User: What is the target, and where does the binder sit?

Advisor: It is a carrier domain-containing protein from Streptomyces, possibly a single domain of it. The site is mostly helical, with exposed hydrophobic side chains among polar and charged ones. All structures and binding effects here are computed, not measured, and may be mistaken.

User: Here is the target: MNSRDDITAVVHDTLNEILKDAEFDPVSFTGAERITDIGFTSLLLARLIIQLEAALGADPFEERYVVSDIRTVDELIDAYRQTLQASAVG

And the starting 76-residue minibinder: SEEELREIIEQLDELIEEAVKKGVKNPERIFSSILDMVEEEYGGSEVVDELRELVKEDIENYKKTGKLKGILKRFQ

The predicted pose of the binder on its target:
Amino acid sequence: MNSRDDITAVVHDTLNEILKDAEFDPVSFTGAERITDIGFTSLLLARLIIQLEAALGADPFEERYVVSDIRTVDELIDAYRQTLQASAVG
Amino acid sequence: SEEELREIIEQLDELIEEAVKKGVKNPERIFSSILDMVEEEYGGSEVVDELRELVKEDIENYKKTGKLKGILKRFQ
């Protein structure tokens, strides 16, 4: 998983998989959507974080980011991208 | 309510299974954060503290045995 476009696709697909399981219609994301506005609070947000770590191999919330500071879909993507870039240096 | 608590616990059981089977690095930290958010949304510090202990026990048991005990059937 190497490019921002690849990370974006994984994040969008994961969001829509969770929305589908919760019986919502899929969303065509622009990146400006607020995560809480599309329904990702407490337990759904937890499912998102678990699935993104499994798919991307990164946990931005271990050190670098606080969950409450990530507000939009693009901010979420960038958190994973920056965490993956930091891991690649090592 | 009792129904809401049961649904929360059922979802916790599902999330723990998903996290450990998918190999997330630090499931205890994730679930500590989840339960902080649950406490903020629903209240009930004593109930949430009981859930924290049951979650921790399940994660530790999975590390030792490869099996989850299940929170719903152990919750009082």
């Amino acid at each position: 998983m190497n490019s921002r476009d690849d990370i974006t696709a994984v994040v969008h697909d994961t969001l829509n998989e969770i929305l589908k399981d919760a019986e919502f219609d899929p969303v065509s994301f622009t990146g400006a959507e607020r995560i809480t506005d599309i329904g990702f609070t407490s337990l759904l947000l937890a499912r998102l974080i678990i699935q993104l770590e499994a798919a991307l191999g990164a946990d931005p919330f271990e050190e670098r980011y606080v969950v409450s500071d990530i507000r939009t879909v693009d901010e979420l993507i960038d958190a994973y991208r920056q965490t993956l870039q930091a891991s690649a240096v090592g | 309510s009792e129904e809401e608590l049961r649904e929360i616990i059922e979802q916790l059981d599902e999330l723990i299974e998903e996290a450990v089977k998918k190999g997330v690095k630090n499931p205890e930290r994730i679930f500590s954060s989840i339960l902080d958010m649950v406490e903020e949304e629903y209240g009930g510090s004593e109930v949430v503290d009981e859930l924290r202990e049951l979650v921790k026990e399940d994660i530790e048991n999975y590390k030792k045995t490869g099996k989850l005990k299940g929170i719903l059937k152990r919750f009082q």

How do they meet?

Advisor: The binder's first helix lies along target Leu43, Arg47, Ile50 and Ala54. A loop passes target Glu53, and the second helix reaches from target Asp59 and Glu62 to Ser42.

User: What do the binder substitutions I30M and S33D do in the second helix?

Advisor: Predicted affinity increases, making this mutant the current lead. Met30 keeps isoleucine's contact with target Ile50, while binder Leu15 and Met37 gain target Ala46 and Val67, respectively. Flexible methionine may help the helices settle, though Asp33 could contribute without a steady contact.

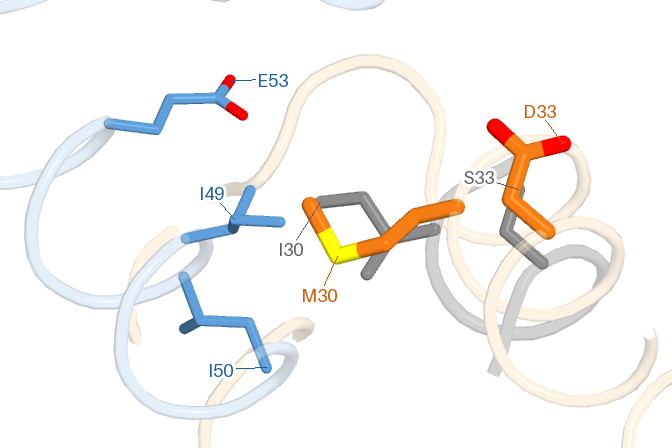
I30M and S33D near target Ile49, Ile50 and Glu53, with old side chains gray, new ones orange and target residues blue. These views use one predicted model apiece and draw its polar contacts as dashes; the text follows the consensus of the predictions, so the two can differ.

User: And E18L in the first helix, with L72K in a loop?

Advisor: Predicted binding is essentially unchanged, so neither is kept. Leu18 still touches target Ile50 but gives up glutamate's salt bridge to Arg47 and hydrogen bond to Gln51. Hydrophobic contact may offset those losses. Binder position 72 stays off the interface.

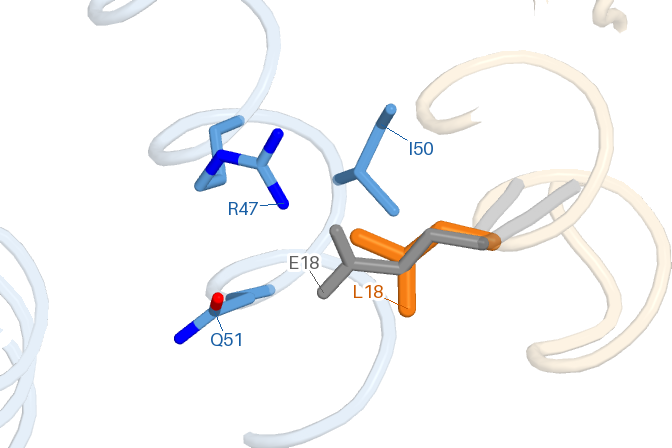
E18L beside target Arg47, Ile50 and Gln51.

User: What about L12I in the first helix, with I34V and E41R in the second?

Advisor: Predicted affinity decreases. Binder Glu41 hydrogen-bonds to target Thr41 and Ser42, whereas arginine keeps only Thr41. Ile12 merely grazes target Leu43, and Val34 still meets target Ala46. Both the missing bond and looser packing could matter.

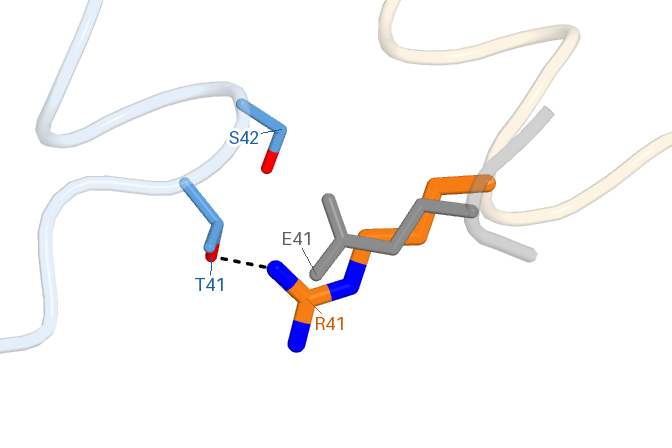
E41R beside target Thr41 and Ser42.

User: How does L15M in the first helix fare with V24A and K25Y in the adjoining loop?

Advisor: There is a large predicted loss. In the current lead, Leu15 nestles among target Leu43, Ala46, Arg47 and Ile50, while Val24 and Lys25 engage target Glu53. The mutant cannot be placed reliably, so its contacts are unknown.

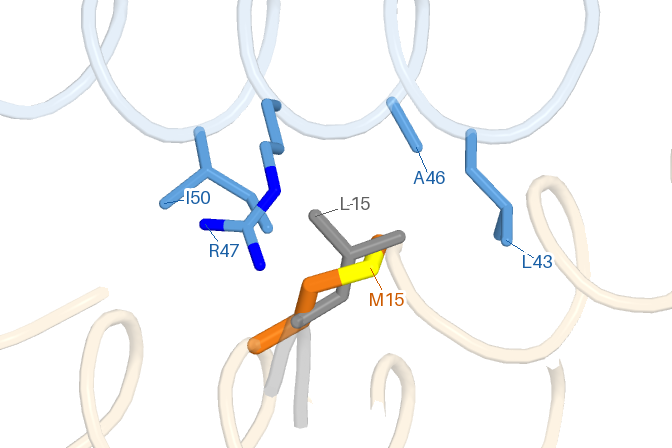
L15M with target Leu43, Ala46, Arg47 and Ile50.

User: What happens with A19V and K22T, late in the first helix?

Advisor: Predicted binding is much weaker. Val19 still meets target Ile50, and binder position 22 shifts from target Ala54 to Ile50. Binder Lys25 trades its backbone hydrogen bond with target Glu53 for a salt bridge to Glu62. Valine's extra bulk may displace the loop.

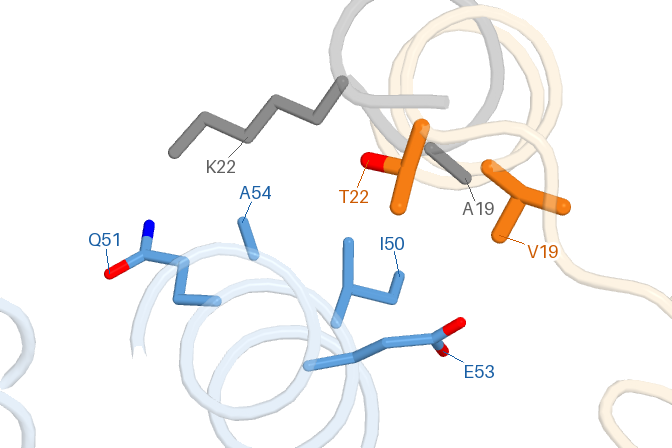
A19V and K22T near target Ile50, Gln51, Glu53 and Ala54.

User: And I8R and A19E in the first helix, with F31L in the second?

Advisor: Predicted affinity decreases sharply, and no dependable arrangement emerges. Binder Ile8 and Ala19 ordinarily touch target Leu43 and Ile50, hydrophobic partners that probably suit charges poorly. Binder Phe31 has little target contact but might support the fold.

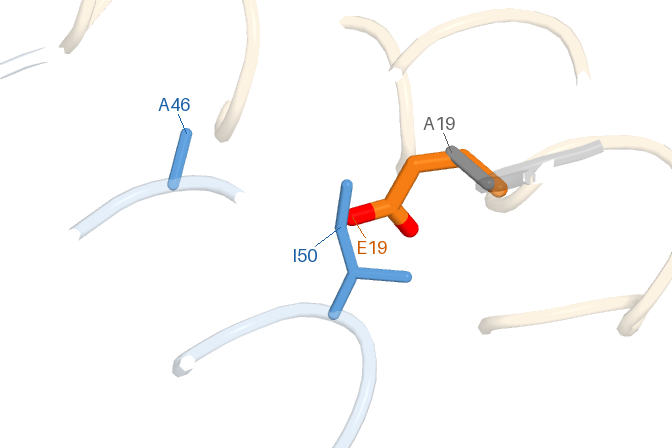
A19E laid onto the earlier design's pose, with target Ala46 and Ile50.

User: What about L15A, with Y42D in the second helix?

Advisor: Predicted affinity holds about level, and the current lead stays. Ala15 loses most of leucine's packing, and Asp42 loses tyrosine's faint contact with target Ser42. New contacts elsewhere, including binder Lys22 against target Ile50, may compensate.

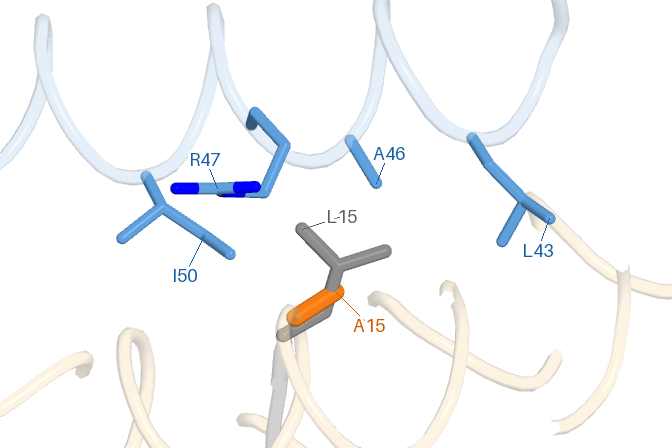
L15A with target Leu43, Ala46, Arg47 and Ile50.

User: How do A19I and E41K fare?

Advisor: They bring a large predicted loss, with no trustworthy placement. Isoleucine may crowd target Ile50 where alanine fits, and lysine cannot accept hydrogen bonds from target Thr41 and Ser42 as glutamate can.

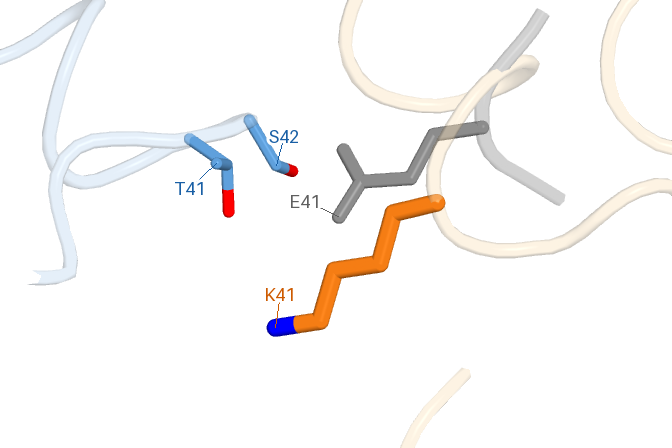
E41K beside target Thr41 and Ser42.

User: What if E18L comes with K22L and V24I?

Advisor: Predicted binding is stronger, and this mutant becomes the current lead. Leu18 again keeps only target Ile50, Leu22 takes over lysine's contact with target Ala54, and Ile24 reaches target Ile50 as well as Glu53. A broader hydrophobic patch may explain it. E18L is neutral alongside L72K, which points toward the other two substitutions without isolating either.

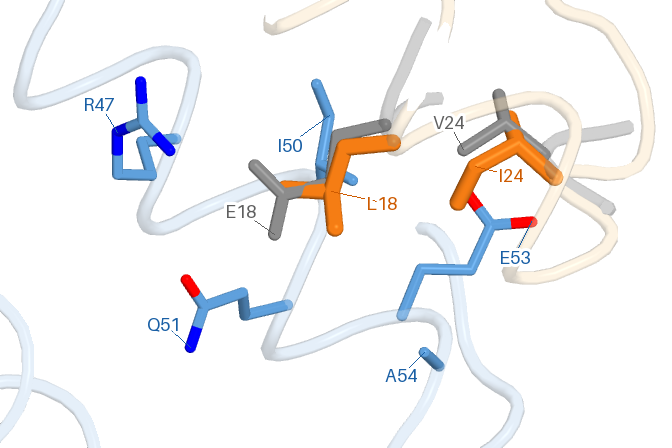
E18L and V24I near target Arg47, Ile50, Gln51, Glu53 and Ala54.

User: From there, what about L18W and I24F, with R29E in the second helix?

Advisor: Predicted affinity decreases greatly. Both aromatic residues touch more of the target, but Glu29 loses arginine's salt bridge to target Asp59, hydrogen bond to the Phe61 backbone and contact with Glu62. That acidic loop probably disfavors glutamate, and the rings may also shift the binder.

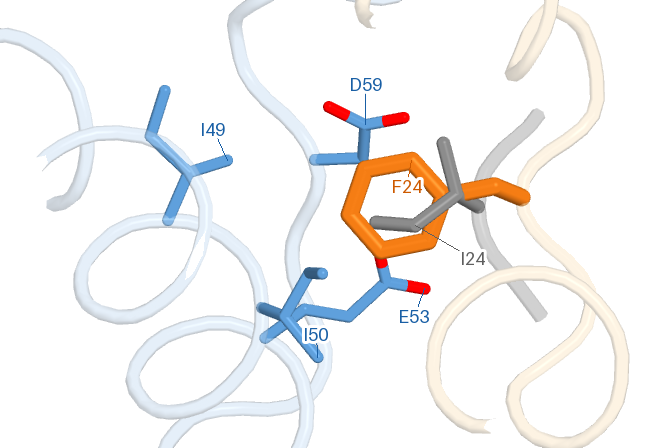
I24F with target Ile49, Ile50, Glu53 and Asp59, the old binder laid onto the new pose.

User: And A19F, with V38H in the second helix?

Advisor: Predicted binding is far weaker, and the mutant's position is uncertain. In the current lead, Ala19 rests against target Ile50 and Val38 against target Leu43. Phenylalanine may be too large, and histidine too polar.

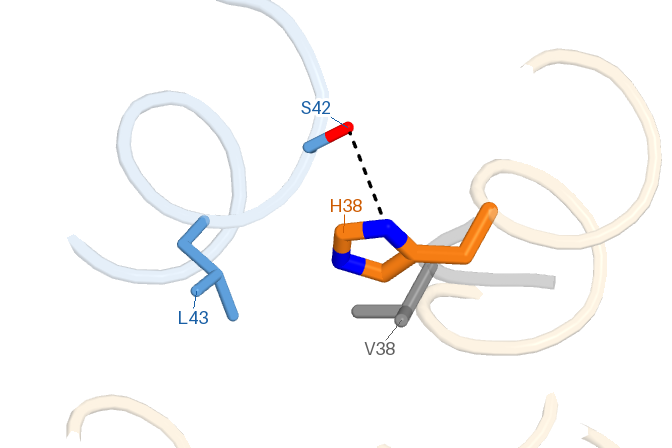
V38H beside target Ser42 and Leu43.

User: What do L18I, R29E and E41K do together?

Advisor: The result is a large predicted loss. Binder position 18 moves from target Ile50 to Arg47, Glu29 sits near the like-charged target Glu62, and Lys41 loses the bonds to target Thr41 and Ser42. The charge reversals plausibly loosen both ends of the second helix.

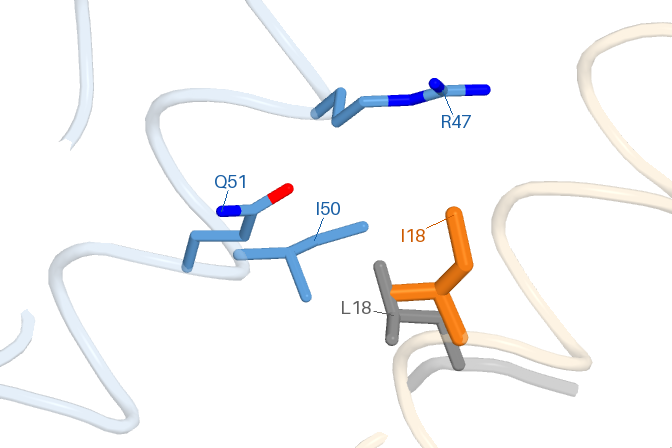
L18I beside target Arg47, Ile50 and Gln51.

User: What about R6E in the first helix, E60K in the third, and L72K?

Advisor: Predicted affinity decreases. None of these positions steadily touches the target before or after, so the contacts do not explain it.

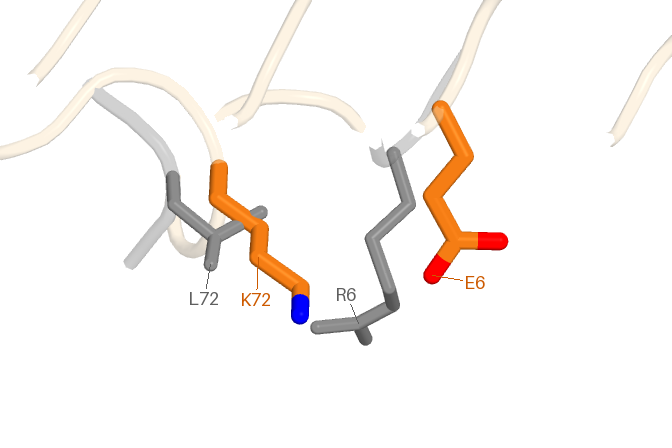
R6E and L72K, with no target residue close enough to draw.

User: How about I34Q with E41D?

Advisor: Predicted binding is much weaker. Gln34 retains the contact with target Ala46 but brings a polar group to a hydrophobic spot. Asp41 keeps glutamate's charge yet loses target Thr41 and Ser42, suggesting that reach matters.

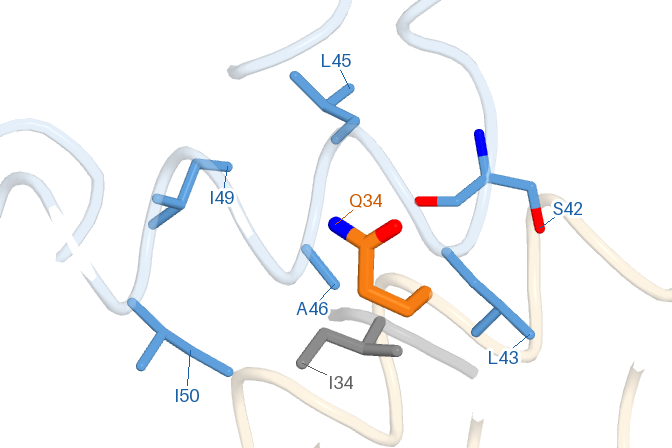
I34Q among target Ser42, Leu43, Leu45, Ala46, Ile49 and Ile50.

User: And A19I with K25H?

Advisor: Predicted affinity decreases steeply. Ile19 still touches target Ile50, but His25 lacks the backbone hydrogen bond to target Glu53. That bond also disappears in the mutant containing A19V, so bulk at binder position 19 may be disturbing the loop.

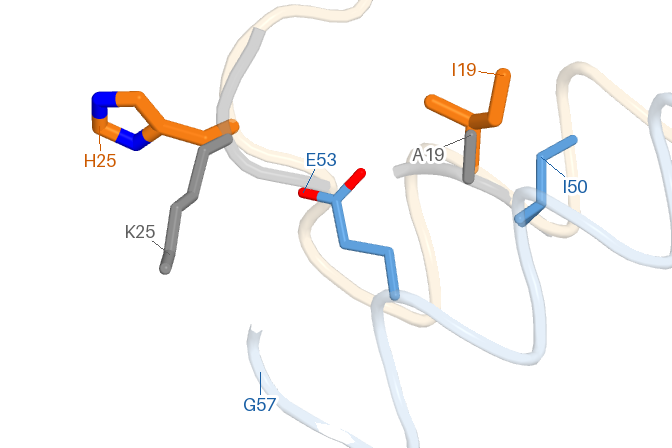
A19I and K25H near target Ile50, Glu53 and Gly57.

User: What happens with L12I and V38A?

Advisor: This mutant shows a large predicted loss. Ile12 makes fuller contact with target Leu43, but Ala38 loses that residue and only brushes target Ser42. Binder Glu41 also loses its bond to target Thr41. Alanine may be too small to seat this end of the helix.

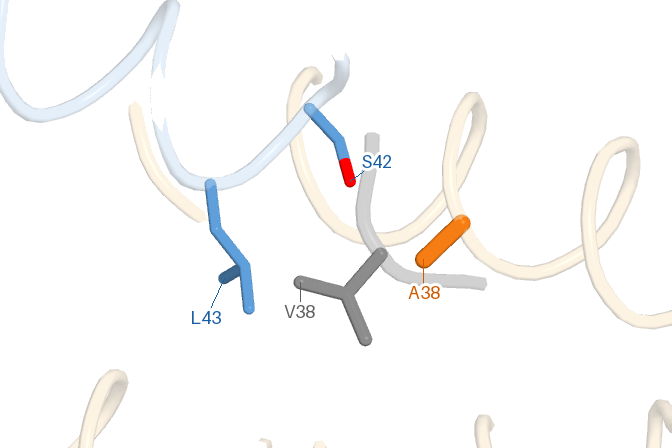
V38A beside target Ser42 and Leu43.

User: What about K25D with V38E?

Advisor: Predicted binding is far weaker. Asp25 keeps the backbone bond but places negative charge near target Glu53 and Glu62. Glu38 leaves target Leu43 to hydrogen-bond with Ser42, and binder Arg29 loses its salt bridge to target Asp59. Repulsion and lost hydrophobic contact may both contribute.

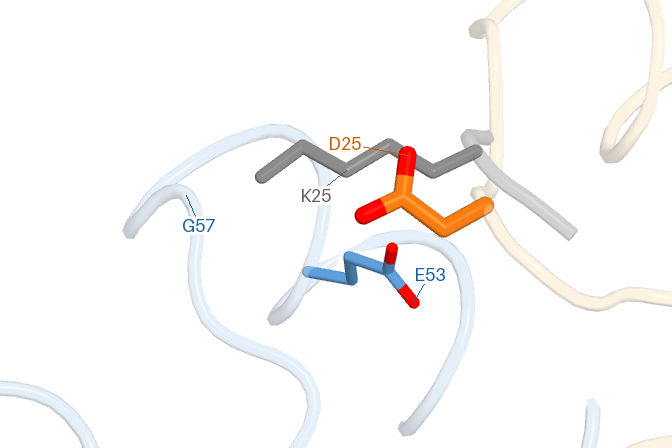
K25D near target Glu53 and Gly57.

User: Which design is best overall?

Advisor: The current lead, carrying E18L, K22L, V24I, I30M and S33D, has stronger predicted binding than the start and a confidently modelled interface.

Its sequence is: SEEELREIIEQLDELIELAVKLGIKNPERMFSDILDMVEEEYGGSEVVDELRELVKEDIENYKKTGKLKGILKRFQ

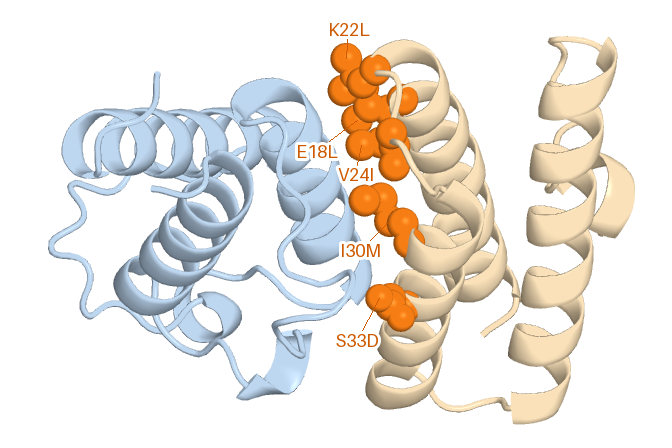
The whole final complex, with the target pale blue, the binder pale orange and side chains differing from the start as orange spheres.

User: What does this target want from a binder?

Advisor: The predictions favor aliphatic side chains around target Ile50 and Ala54: binder Leu18, Leu22, Ile24 and Met30, with a small Ala19 among them. They also favor keeping binder Ile34 against target Ala46 and binder Val38 against target Leu43, while binder Leu15 appears more forgiving. Polar anchors flank this patch, with binder Arg29 at the target's acidic loop and binder Glu41 reaching target Thr41 and Ser42. Binder Lys25 adds a backbone bond to target Glu53.

On the binder, the predictions disfavor enlarging position 19, putting acids at 25 or 29, making 38 smaller or polar, and shortening Glu41 or reversing its charge. Because every mutant combines substitutions, these preferences are inferences rather than isolated effects.